# Refining a minibinder against acyl-CoA hydrolase

The target is acyl-CoA hydrolase, or possibly one domain of it.

Target sequence: MNAPASSPIPAVPKSRAETTFRFLAEPTSVNFGGKVHGGALMKWIDETAYACAAMWSGRYAVTVSVGNIRFRRPILVGNLVDLRARVVTTGRTSMHIHISVHAGDPKVGELEQTTDCLMVFVAVDEKGQPTPVPSFVPETEEEKRLASPDI

Starting binder sequence: RELREILREVLKGYKLSEEAKKEVEKLIEKVKDNSNKEELALEFYRLAKRFGDRDIYDIYLEGIFQYPMER

Every structure and outcome here comes from computation, and no affinity has been measured.

## K37Y and Y45W

Does making the replacements K37Y and Y45W in the binder's third helix sacrifice binding strength?

Prediction: Yes, strength is sacrificed.

Position 37 only grazes target V64 as either residue. Y45 rests against target Y60 and V62, and tryptophan extends that contact to V124 and G128. The added contact does not explain the decline, though the larger ring may fit awkwardly. The starting sequence remains the working design.

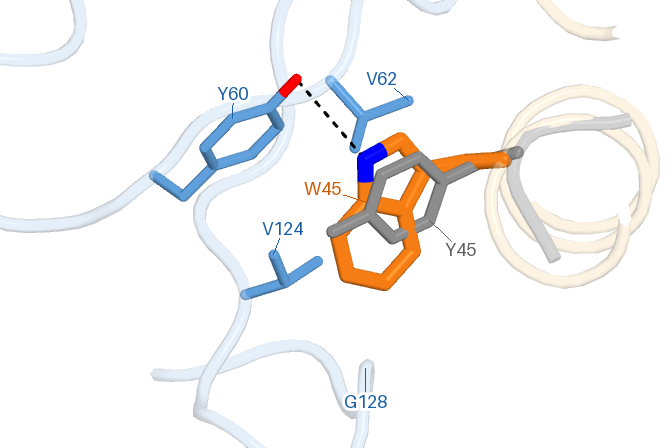
Y45W beside target Y60, V62, V124 and G128, with the old side chain gray, the new one orange and target residues blue. Throughout, dashed lines are the polar contacts of just the one model drawn; only those that persist from model to model count as bonds in the text.

## E38I and R46N

How do E38I and R46N, both in helix 3, look for binding?

Prediction: Poor; binding deteriorates.

In the working design, E38 lies against target V64 and V122, while R46 hydrogen-bonds to the backbone of target G128. The candidate cannot be placed reliably on the target and is dropped. Both new side chains are shorter, so lost reach is a plausible cause.

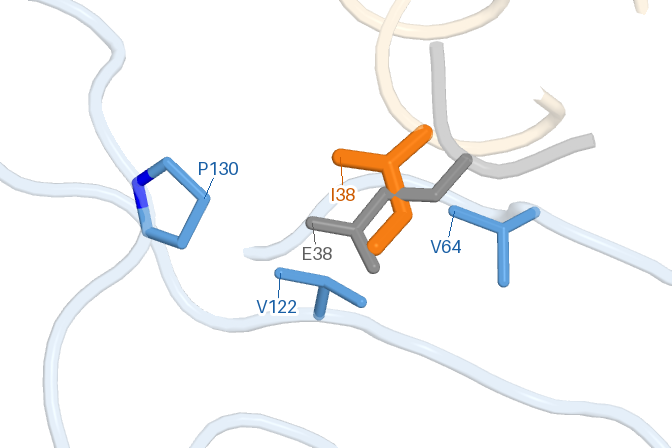
E38I with target V64, V122 and P130.

## A41N and E62I

Does the binder bind the target better with A41N in helix 3 and E62I in helix 4?

Prediction: No, much worse.

A41 sets its methyl group against target V64, and E62 leans on target M42. With no dependable model of the new complex, we can only suspect that a larger, polar asparagine suits the valine badly. Isoleucine could also be responsible. Neither is kept.

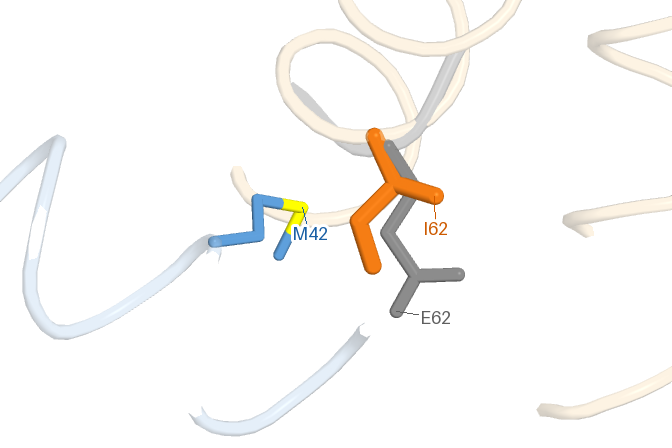
E62I near target M42, with the candidate laid onto the earlier design's pose.

## L61N and F65N

What is the best estimate for L61N and F65N in helix 4: do they strengthen, weaken or preserve binding?

Prediction: They weaken it greatly, by this estimate.

L61 nestles against target M42, D46 and T63, and F65 covers target M42, I45, V66, I69 and M119. Small, polar asparagines probably cannot fill this largely hydrophobic surface. No convincing bound arrangement emerges, and the working design stands.

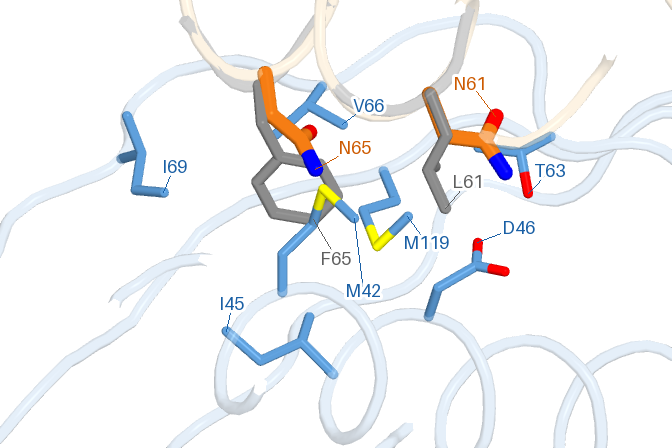
L61N and F65N laid onto the earlier design's pose, near target M42, I45, D46, T63, V66, I69 and M119.

## R54I

Would R54I in helix 4 disrupt binding to the target?

Prediction: Yes, binding is severely disrupted.

R54 forms a salt bridge with target D46. Isoleucine can neither pair with a charge nor hydrogen-bond through its side chain, which suggests a greasy residue is out of place in these polar surroundings. The candidate's position on the target is uncertain, and arginine stays.

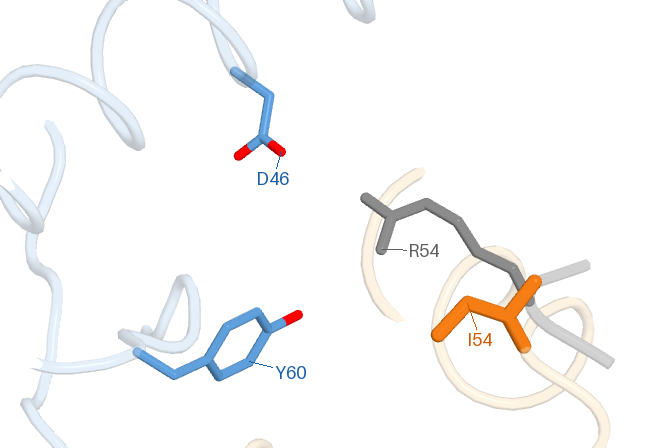
R54I with target D46 and Y60.

## P68A

Can you tell whether P68A, late in helix 4, damages the interface?

Prediction: No, it likely benefits binding.

Proline touches target I69, whereas alanine sits on target V66, and binder M69 now reaches target I69. Binder L42 loses target V62, and binder L61 loses target M42. Alanine restores the backbone hydrogen-bond donor that proline lacks, so the helix may settle more comfortably. P68A enters the working design.

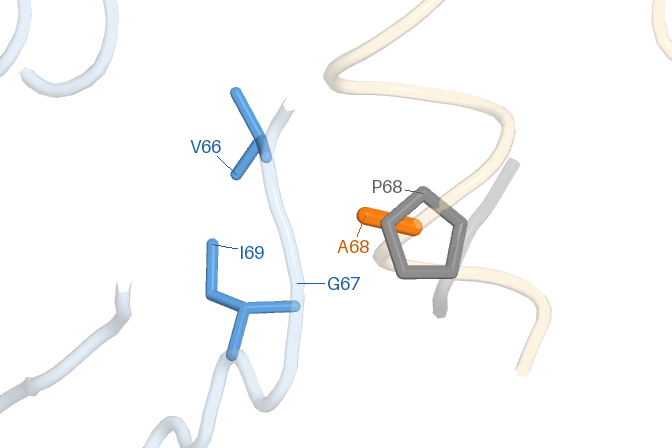
P68A with target V66, G67 and I69.

## Y45F and K49R

Do Y45F and K49R in helix 3 sacrifice binding strength?

Prediction: No, strength improves.

Phenylalanine keeps the tyrosine's current contacts with target Y60, V62 and V124, and arginine keeps the lysine's hydrogen bond to the backbone of target E126. These unchanged contacts leave the gain unexplained, although shedding a hydroxyl may suit a hydrophobic patch. Both replacements are carried forward.

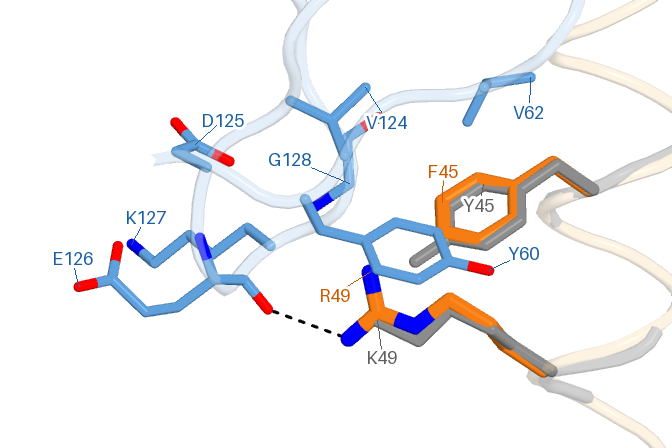
Y45F and K49R with target Y60, V62, V124 and the stretch from D125 to G128.

## R46Y and M69I

How do R46Y in helix 3 and M69I in helix 4 look for binding?

Prediction: Promising: binding improves.

Tyrosine gives up arginine's hydrogen bond to target Q129, but retains the one to the G128 backbone and also lies against that glycine. Binder position 69 trades target M42 for target I69 while holding F71. Either the ring on the exposed backbone or the compact hydrophobic side chain could help. Both join the working design.

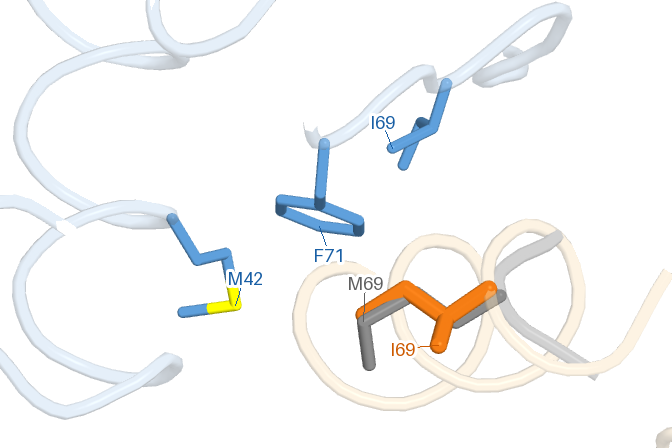
M69I with target M42, I69 and F71.

## E38K and E62H

Does the binder bind the target better with E38K in helix 3 and E62H in helix 4?

Prediction: No, about the same.

Lysine keeps glutamate's contact with target V122, reaches P130 and hydrogen-bonds to T93. Histidine rests on target M42, as E62 does. Neither site seems to need a negative charge, but the new contacts bring no net benefit, so the working design is unchanged.

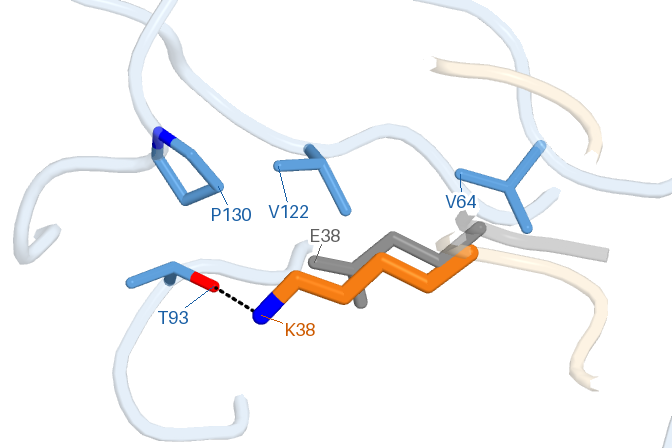
E38K with target V64, T93, V122 and P130.

## Y57Q

At a best estimate, does Y57Q in helix 4 strengthen, weaken or preserve binding?

Prediction: It strengthens binding, by this estimate.

Tyrosine presses on target V62 and hydrogen-bonds to both the side chain and backbone of T63. Glutamine merely brushes target Y60 and V62. Meanwhile, the binder's own Y60 gains packing against target V64, so removing the bulky ring may let the helix seat better, despite the lost hydrogen bonds. Y57Q is adopted.

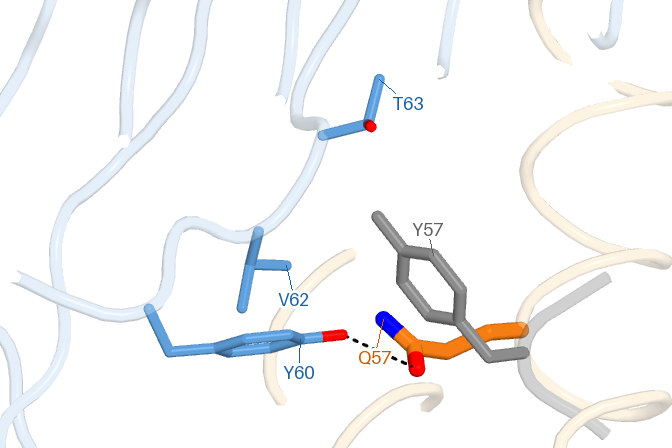
Y57Q with target Y60, V62 and T63.

## A68N and I69L

Would A68N and I69L in helix 4 disrupt binding to the target?

Prediction: Yes, binding is disrupted.

Where alanine rests on target V66, asparagine hydrogen-bonds to its backbone and touches target G67 and I69. Leucine keeps the isoleucine's partners, target I69 and F71. However, binder L61 loses target T63 and binder F65 loses target I45, suggesting that the pair shifts the helix's central contacts. The candidate is set aside.

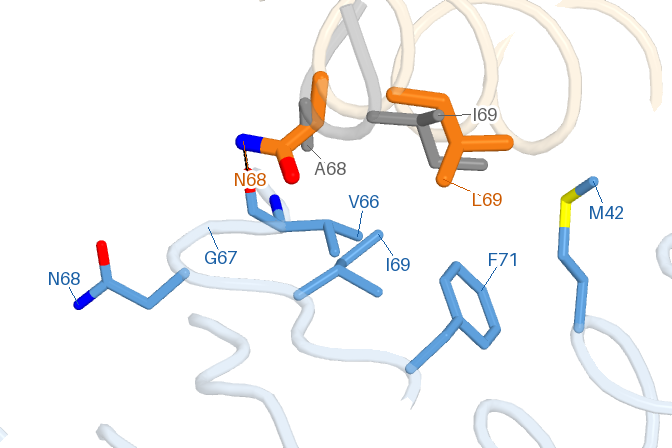
A68N and I69L with target M42, V66, G67, I69 and F71.

## K37L and R54Q

Can you tell whether K37L in helix 3 and R54Q in helix 4 damage the interface?

Prediction: No, binding likely holds.

Position 37 skims target V64 and S65 either way. In the working design, R54 now hydrogen-bonds to target Y60, while glutamine finds no lasting partner. That bond appears dispensable, and the contrast with the earlier isoleucine hints that polarity matters more here than charge. Neither replacement is retained.

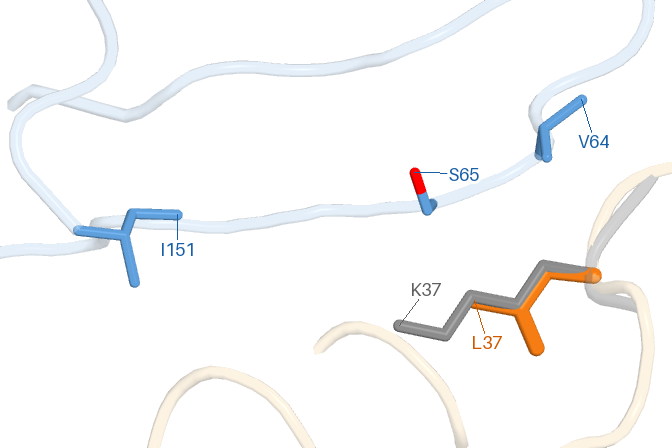
K37L with target V64, S65 and I151.

## E38D and L42I

Do E38D and L42I in helix 3 sacrifice binding strength?

Prediction: Yes, a great deal of strength is sacrificed.

Glutamate lies against target V122, but the shorter aspartate hardly reaches V64 or V122. Position 42 stays on target P130. So small a change in contacts does not account for the size of the drop; both new residues favor helices less, which may contribute. The working design keeps E38 and L42.

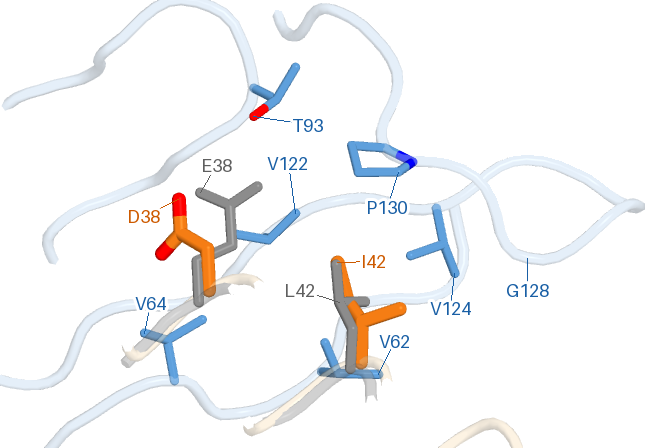
E38D and L42I with target V62, V64, V122, V124 and P130.

## Y46F and E62D

How do Y46F in helix 3 and E62D in helix 4 look for binding?

Prediction: Unremarkable, with binding unchanged.

Phenylalanine still lies on target G128 but loses tyrosine's hydrogen bond to its backbone. Aspartate exchanges glutamate's contact with target M42 for a salt bridge with K43. The effects may cancel, or both may be minor, with the ring mattering more than its hydroxyl. The candidate is not taken forward.

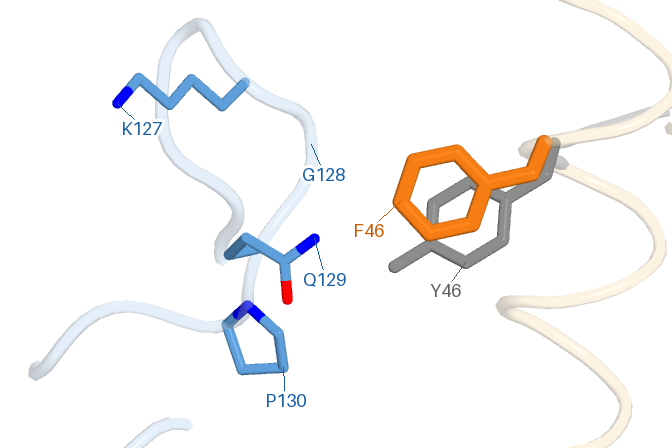
Y46F with target K127, G128, Q129 and P130.

## A41G and R54W

Does the binder bind the target better with A41G in helix 3 and R54W in helix 4?

Prediction: No, far worse.

Glycine loses alanine's contact with target V64, and tryptophan loses arginine's hydrogen bond to target Y60 without finding another partner. Binder L42 also leaves target P130, and binder I69 leaves target I69. A looser helix at 41 or hydrophobic bulk at 54 could be responsible. Both are discarded.

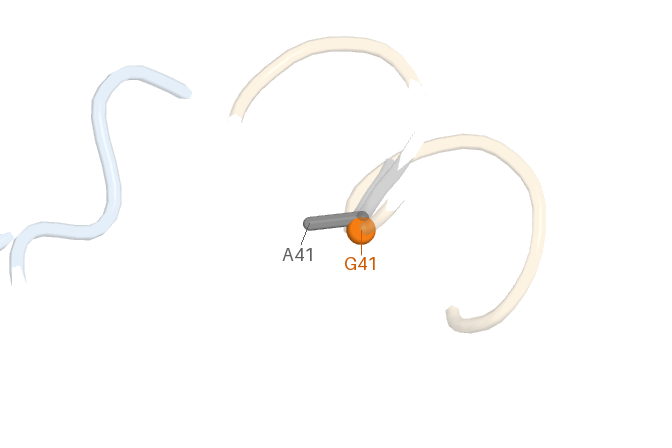
A41G, with the old binder laid onto the new pose and no target residue near enough to draw.

## A41L and F45M

What is the best estimate for A41L and F45M in helix 3: stronger, weaker or preserved binding?

Prediction: Much weaker, by this estimate.

A41 meets target V64, and F45 spans target Y60, V62 and V124. Leucine may crowd a space sized for a methyl group, while flexible methionine may be a poor substitute for a flat ring. The candidate has no trustworthy placement to test either idea, and the working design stands.

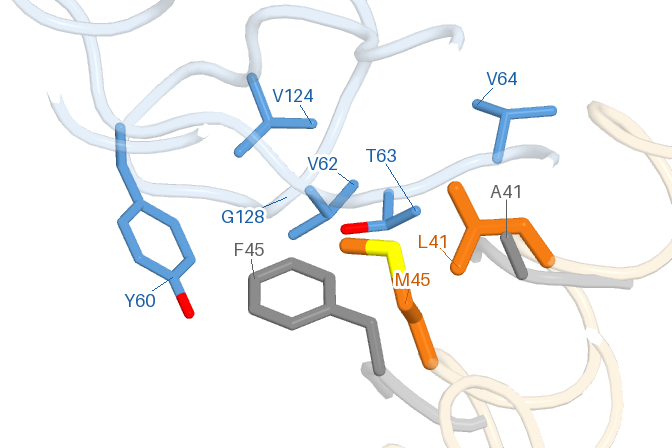
A41L and F45M with target Y60, V62, V64 and V124.

## D58W and F65Y

Would D58W and F65Y in helix 4 disrupt binding to the target?

Prediction: No, binding looks undisturbed.

D58 only grazes target K43, whereas tryptophan settles against M42 and K43. At position 65, tyrosine keeps target M42 and I69 but loses phenylalanine's contacts with I45, V66 and M119. The gain at one site may offset the loss at the other. Neither replacement is kept.

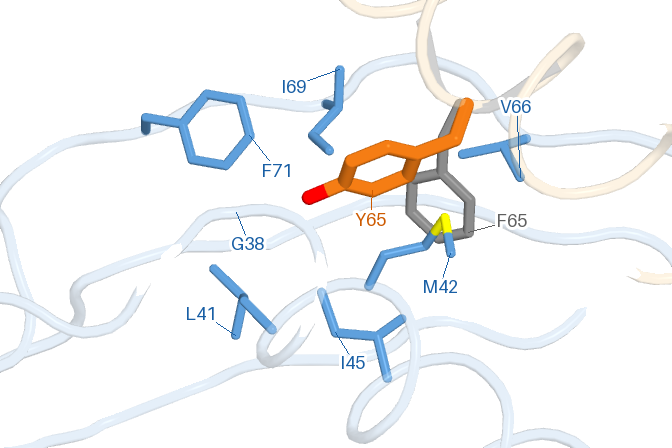
F65Y with target M42, I45, V66, I69 and F71.

## R54Q and Q57N

Can you tell whether R54Q and Q57N in helix 4 damage the interface?

Prediction: No, binding likely holds.

Position 54 again loses its hydrogen bond to target Y60, and position 57 gives up its faint touch on target Y60 and V62. Binder L61 also loses target T63. Modest polar residues seem acceptable at both sites even without steady contacts. The working design does not change.

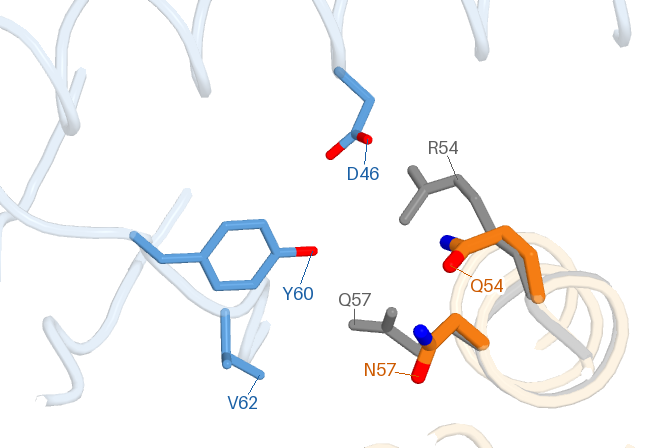
R54Q and Q57N with target D46, Y60 and V62.

## R49D and A68V

Do R49D in helix 3 and A68V in helix 4 sacrifice binding strength?

Prediction: Yes, strength falls sharply.

R49 now just skirts target E126, K127 and G128; aspartate makes no stable contact and may be repelled by E126. Valine keeps alanine's contact with target V66 and adds target I69, which binder I69 then loses. Charge reversal, crowding or both could explain the fall, and the candidate is dropped.

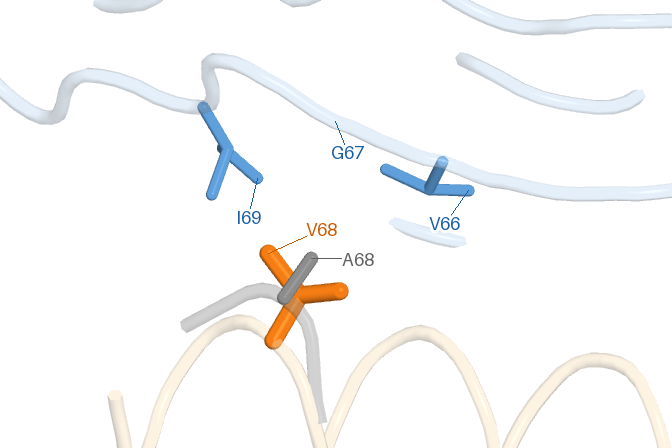
A68V with target V66, G67 and I69.

## The resulting design

The best design overall carries Y45F, R46Y, K49R, Y57Q, P68A and M69I. It is predicted to bind far better than the starting binder, and its interface is modelled with confidence.

Final binder sequence: RELREILREVLKGYKLSEEAKKEVEKLIEKVKDNSNKEELALEFFYLARRFGDRDIQDIYLEGIFQYAIER

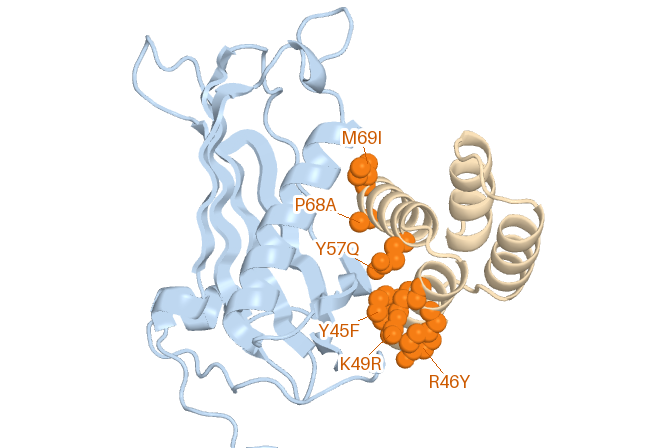
The whole final complex, with the target pale blue, the binder pale orange and side chains that differ from the start shown as orange spheres.

## What this target wants from a binder

The predictions favor hydrophobic coverage from helix 4: L61 on target M42, D46 and T63; I64 on target S65 and V66; F65 in the patch around target M42, I45 and M119; and I69 on target I69 and F71. The binder's Y60 both packs against target V64 and hydrogen-bonds to its backbone. Alanine is favored over proline at binder position 68, and glutamine over tyrosine at 57.

On helix 3, they favor alanine at 41 against target V64, leucine at 42 against P130, phenylalanine at 45 across Y60, V62 and V124, and an aromatic ring at 46 over G128. Long, charged side chains appear to suit binder positions 38 and 49, while 54 accepts arginine or glutamine.

The predictions argue against hydrophobic residues at binder position 54, small polar ones at 61 and 65, departures from alanine at 41 or 68, and aspartate at 38 or 49. Most of these warnings come from paired replacements, so individual blame remains uncertain. Throughout, side chains that seem to let the helices sit well are favored over those that simply add contacts.